# Designing a nanobody against VapC20

The target is the 23S rRNA-specific endonuclease VapC20.

Target sequence: MNTKRLLLDTVFIQALLNRRDQYHFQSRAAFPMVREALEVWVTQAVLTEVGNALSGIDRSAAVQFIEQCYQTVNVRVVSVDRALLMRALRLYGSRQDKTWGLTDCISFAVMQEQGLLEALTADEHFVQAGYRALLLNP

Starting nanobody, numbered sequentially: QVQLVESGGGLVQAGGSLRLSCAASGIIFSKSYMAWYRQDPGKQRALVARIDTYGSTDYDDSVKGRFTISRDNAKNTVHLQMNSLKPEDTAVYYCNAFSFEEFGDYWGQGTQVTVSS

The two are predicted to dock like this:
Amino acid sequence: MNTKRLLLDTVFIQALLNRRDQYHFQSRAAFPMVREALEVWVTQAVLTEVGNALSGIDRSAAVQFIEQCYQTVNVRVVSVDRALLMRALRLYGSRQDKTWGLTDCISFAVMQEQGLLEALTADEHFVQAGYRALLLNP
Amino acid sequence: QVQLVESGGGLVQAGGSLRLSCAASGIIFSKSYMAWYRQDPGKQRALVARIDTYGSTDYDDSVKGRFTISRDNAKNTVHLQMNSLKPEDTAVYYCNAFSFEEFGDYWGQGTQVTVSS
């Protein structure tokens, strides 16, 4: 059914837009989930990382994807305001036993606040944080 | 409803040529990346050639200089001109449309290309 509430991670979007990515085919196969989900959440931190990562690969695809996120009714782009960033920094700094990036911690803070359990990613950091990584375990 | 209909596949001798065509409907063609993928038995589909919304192209290294992708936005068609064909080019070829307007990824049913020695 269409009850899924998903977070998009940088790994999924990079794989979707870069034909040389090891997860390219899997990301393309999973892409309809974005259109079909009840809610799709993505942070501005993730979108910024996508823009940076695709600068030399496919700059036009990054622009089109990011703009479409703001124009798609089931997609919610989360601004990284000071309160969210400080919460993510607290998590980032407290987990010295992990290699989680700050962008991941921002996503984890959003997922906790919004009760999200699943992310479109192949990043094992999401599994370590207690979430389902849909490109690893669909 | 989106439809991608391939044509132009078939049997050809090594050194020969084929021209694949794909007619698209139900999408905003000018806002779609168009591509040809191939699939070998037991393997994942692999990109052969891609053409973006501005006409810029990207090719797999194995086909550079032999294959040419082109698009006609007025007719909503994409083509793959396949020259100097080799037996290793034998595969099922799929037309693909990646639509940014709808976050859509669409596939044709495939067309067989067979290159004999």

Every structure here, and every gain, loss or tie in binding, is computed rather than measured.

## 1. E101->S

Problem: Which way does predicted binding move with E101->S in CDR3?

Solution: Upward, so the mutation is kept. Serine gives up a backbone hydrogen bond to target Q68, and binder D58 and Y59 lose touch with target R19. However, binder T53 gains a hydrogen bond to target Q64, and binder F103 trades target F65 for R35. The benefit may be indirect.

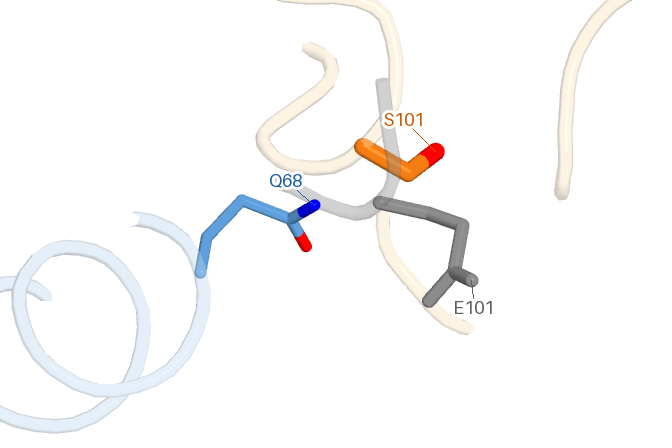
E101->S beside target Q68, with the old side chain gray, the new one orange and target residues blue. The close-ups each come from a single predicted structure, whose polar contacts are dashed; some don't hold up in repeat predictions, and the text doesn't count them.

## 2. R50->K/F103->E

Problem: Is binding preserved with R50->K/F103->E, in CDR2 and CDR3?

Solution: No, it is predicted to fall sharply, with no reliable pose. Binder R50 had a salt bridge with target D58, while F103 lay against target F31, V34, R35, Q68 and T72. A charge probably suits that largely nonpolar patch poorly, though neither mutation is isolated.

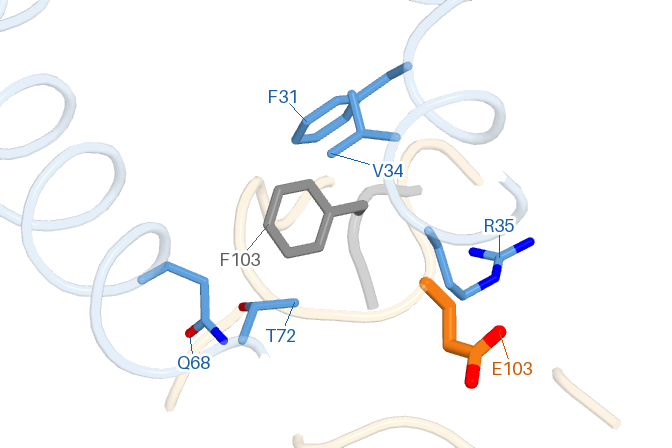
F103->E overlaid on the earlier pose, with target F31, V34, R35, Q68 and T72.

## 3. Y33->W

Problem: Y33->W in CDR1: good idea or bad idea?

Solution: Bad idea; modelled binding drops. Tryptophan still rests on target A61 but loses tyrosine's hydrogen bonds to target D58 and the A61 backbone. A polar partner for that aspartate seems more useful than a larger ring.

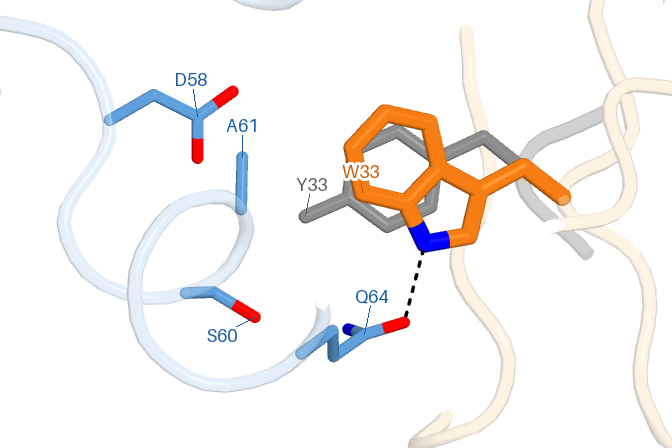
Y33->W with target D58, S60, A61 and Q64.

## 4. F98->Y

Problem: How would you characterise the outcome of F98->Y in CDR3?

Solution: Severely impaired predicted binding, and an uncertain pose. Phenylalanine nestles among target L16, L17, R28 and F31. Tyrosine adds only a hydroxyl, which suggests that this site has little tolerance for polarity or extra length.

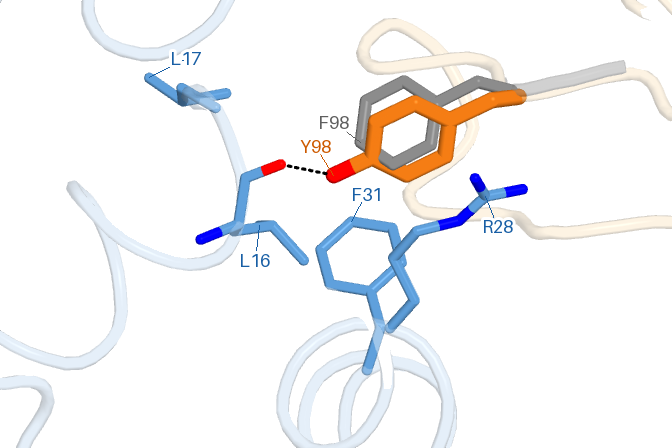
F98->Y with target L16, L17, R28 and F31.

## 5. F103->L

Problem: Where does F103->L in CDR3 take predicted binding?

Solution: Steeply downward, leaving no trustworthy pose. Leucine is hydrophobic but smaller and not flat, so it probably cannot cover the surface that phenylalanine spans from target F31 to T72.

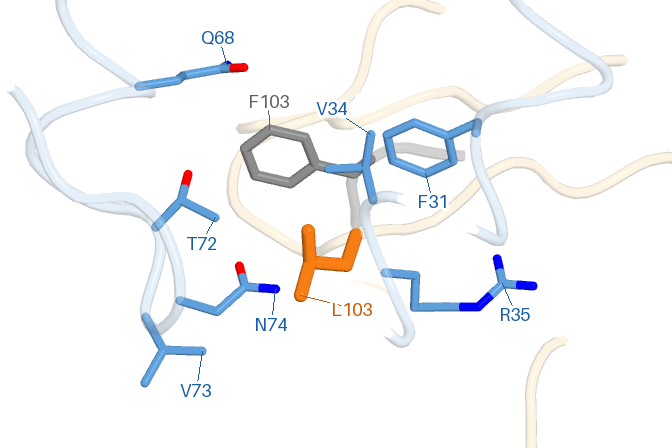
F103->L with target F31, V34, R35, Q68, T72, V73 and N74.

## 6. R50->P/G104->D

Problem: Does binding survive R50->P/G104->D, in CDR2 and CDR3?

Solution: No, it is predicted to be much weaker, and the pose is unresolved. Proline cannot form arginine's salt bridge to target D58 and restricts the backbone. Aspartate adds bulk and charge where glycine just grazes target F31 and R35. Either could be responsible.

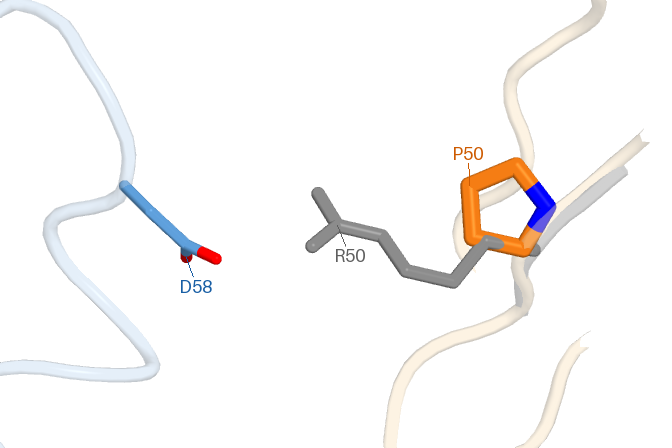
R50->P overlaid on the earlier pose, with target D58.

## 7. S99->N/S101->T

Problem: Is S99->N/S101->T in CDR3 a good idea?

Solution: No; predicted binding plunges, and no dependable pose emerges. The serines only brush target F31 and Q68, respectively, so lost contacts hardly explain it. Larger residues may disturb the loop carrying binder F98, F100 and F103.

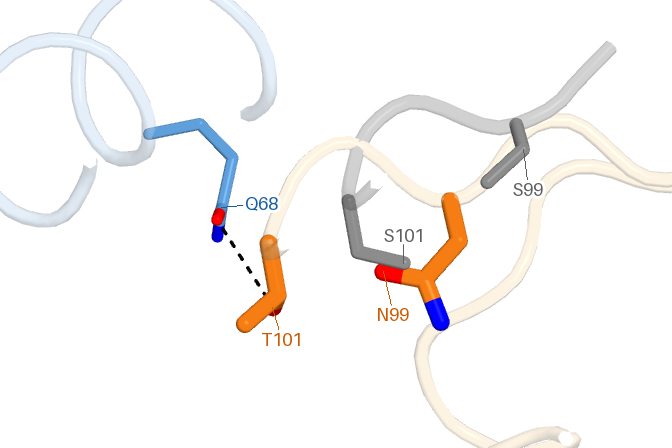
S99->N/S101->T with target Q68.

## 8. F98->K

Problem: What outcome do you expect from F98->K in CDR3?

Solution: Greatly impaired predicted binding, without a credible pose. Lysine would replace the ring with a positive charge among target L16, L17 and F31, close to the positive R28. As with tyrosine, a polar tip seems unwelcome.

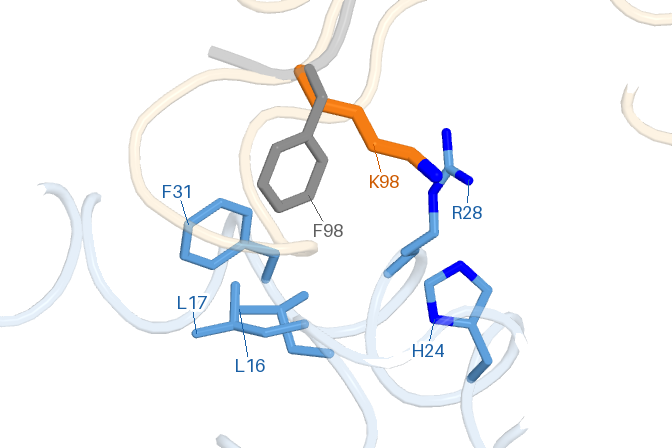
F98->K overlaid on the earlier pose, with target L16, L17, H24, R28 and F31.

## 9. F103->W

Problem: In which direction does F103->W in CDR3 move predicted binding?

Solution: Upward, and it joins S101 in the best design so far. Tryptophan keeps phenylalanine's partners, also reaches target F65 and C69, and hydrogen-bonds to target T72. Binder F100 gains contact with target L17 too. Taken with the leucine mutant, this suggests that the patch rewards a broad aromatic face.

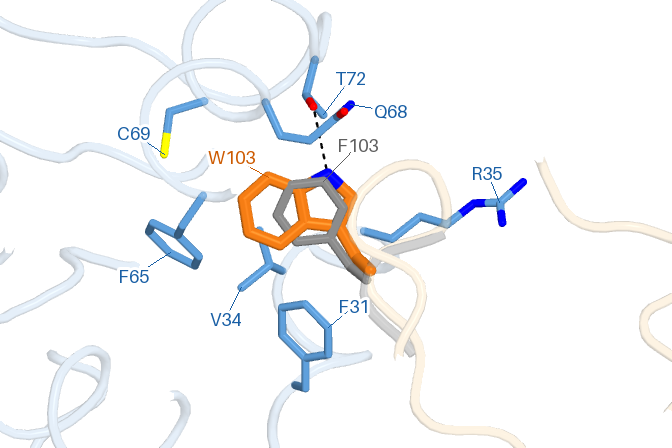
F103->W with target F31, V34, R35, F65, Q68, C69 and T72.

## 10. F100->W

Problem: Is binding preserved with F100->W in CDR3?

Solution: No, it is reduced in the prediction. Tryptophan retains target L17, A61, Q64 and F65 and adds F31, but binder F98 loses its contact with target L17. The larger ring may crowd its neighbour.

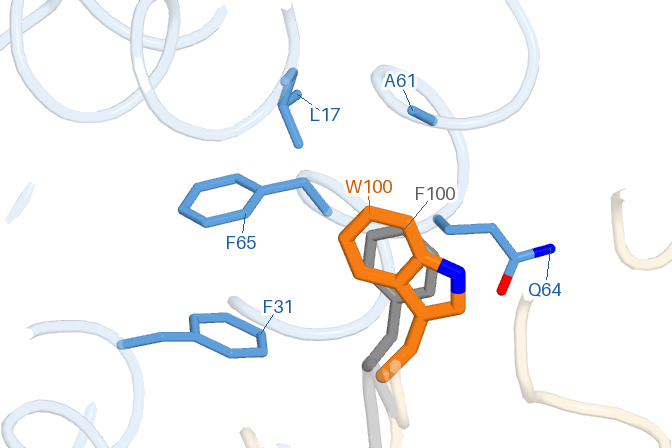
F100->W with target L17, F31, A61, Q64 and F65.

## 11. D52->N

Problem: D52->N in CDR2: helpful or harmful?

Solution: Neither, really; predicted binding holds steady, and D52 stays. The aspartate sits near the like-charged target D58, whereas neutral asparagine merely skims target S60. Any repulsion relieved appears to matter little.

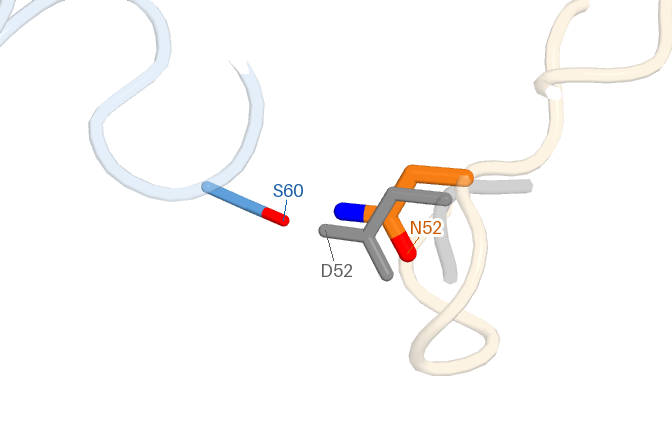
D52->N with target S60.

## 12. Y106->F

Problem: How would you describe the effect of Y106->F in CDR3?

Solution: Essentially unchanged predicted binding, so Y106 remains. In the best design so far, tyrosine only grazes target R35, and phenylalanine makes no lasting contact. The hydroxyl seems dispensable.

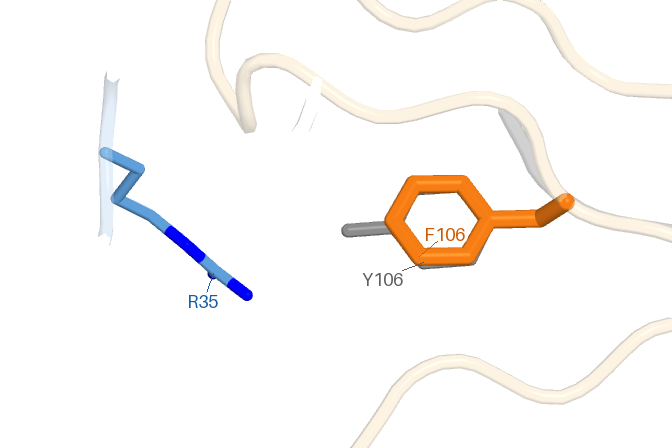
Y106->F with target R35.

## 13. Y33->R/D58->E

Problem: Which way does predicted binding go with Y33->R/D58->E, in CDR1 and CDR2?

Solution: Upward, and both mutations are carried forward. Arginine exchanges tyrosine's hydrogen bonds and packing around target D58, S60 and A61 for a salt bridge with target D58. The binder's own D58 had no stable contact, but the longer glutamate forms a salt bridge with target R19. Binder Y54 loses contact with target S60. Charge pairing plausibly explains the gain, though neither mutation can take the credit alone.

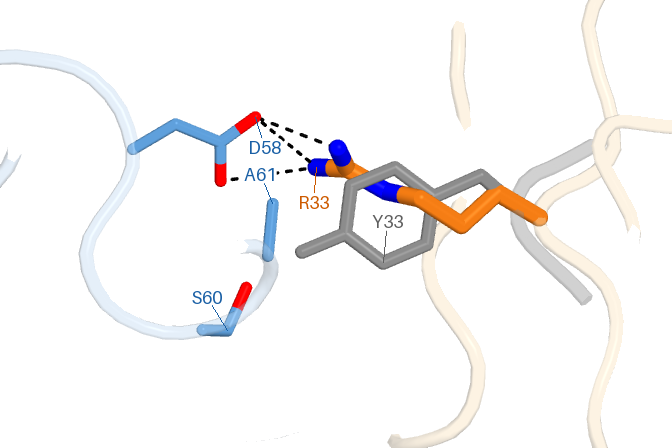
Y33->R with target D58, S60 and A61.

## 14. G104->Y

Problem: Does binding hold up with G104->Y in CDR3?

Solution: No, it is heavily reduced in the model. Glycine lay lightly against target F31 and R35; tyrosine leans on target R28, and the pose shifts. Binder W103 picks up target L16 and L17, but binder Y37, L47 and R50 lose their contacts with target R28, R19 and D58, respectively. The original pose may leave no room for a side chain here.

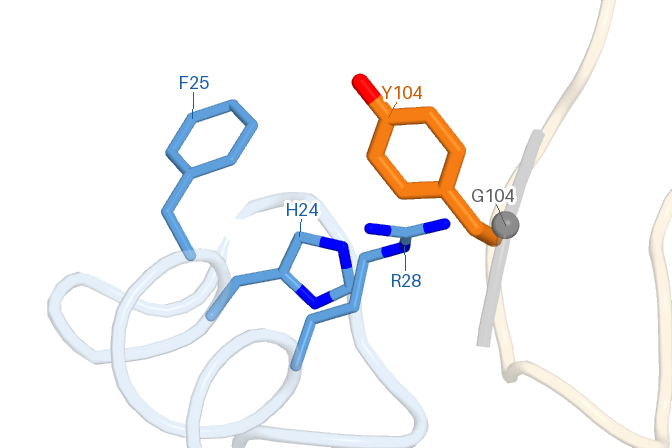
G104->Y with target H24, F25 and R28, the old binder overlaid on the new pose.

## 15. R50->G

Problem: Is R50->G in CDR2 a good move or a bad one?

Solution: Neither; computed binding is about level, and R50 is retained. Glycine loses the salt bridge to target D58 but also removes a positive charge near target R19. Binder R33 and Y37 gain packing on target A61 and F25, respectively. These effects may cancel, especially with R33 already paired to the aspartate.

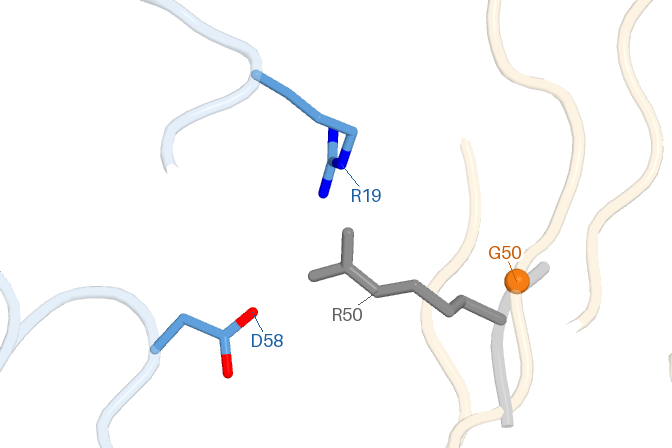
R50->G with target R19 and D58.

## 16. G104->E

Problem: What is the binding outcome of G104->E in CDR3?

Solution: Strongly impaired, by prediction. Glutamate scarcely meets target R28, and the pose shifts. Binder E102 gains a salt bridge to target R35, but binder Y37, L47 and R50 lose the same contacts as in the G104->Y mutant. Two such different side chains having similar effects suggests a need for glycine's small size or flexibility.

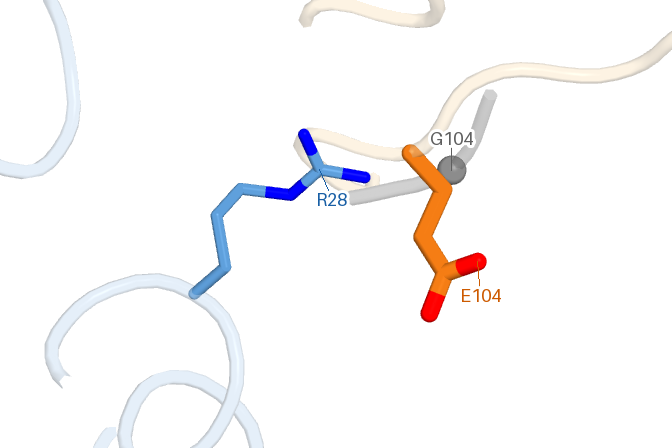
G104->E with target R28, the old binder overlaid on the new pose.

## What the predictions favor

The best design overall carries Y33->R/D58->E/E101->S/F103->W. It is predicted to bind far better than the starting nanobody, with a confidently modelled interface.

Final sequence: QVQLVESGGGLVQAGGSLRLSCAASGIIFSKSRMAWYRQDPGKQRALVARIDTYGSTEYDDSVKGRFTISRDNAKNTVHLQMNSLKPEDTAVYYCNAFSFSEWGDYWGQGTQVTVSS

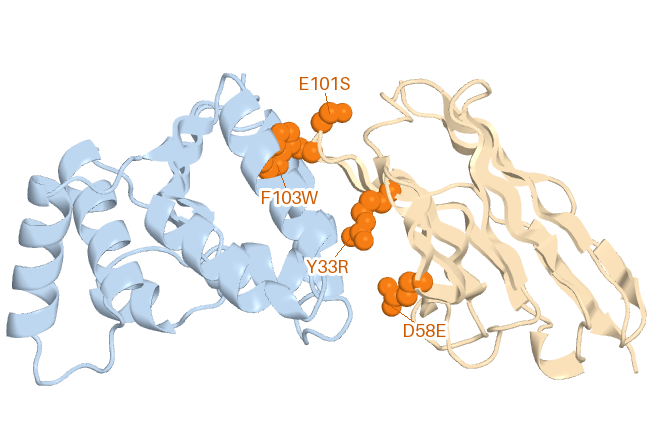
The final complex, with the target pale blue, the binder pale orange and side chains that differ from the start as orange spheres.

The predictions favor an aromatic core in CDR3, with each ring sized to its site. Binder position 98 prefers phenylalanine against target L16, L17, R28 and F31. Position 100 also prefers phenylalanine, beside target A61, Q64 and F65, while position 103 does best with tryptophan, reaching from target F31 to T72. The loop around them fares best with serine at 99 and 101 and glycine at 104.

Around that core, the favored design pairs opposite charges: binder R33 with target D58, binder E58 with target R19, and binder D105 with target R28. Binder Y37 and N96 also hydrogen-bond to R28, though positions 37, 96 and 105 were never varied. Binder positions 52 and 106 tolerate conservative changes, and 50 accepts glycine in the final design.

The models argue against polar groups at binder position 98, tryptophan at 33 or 100, a smaller or charged residue at 103, and added bulk at 104.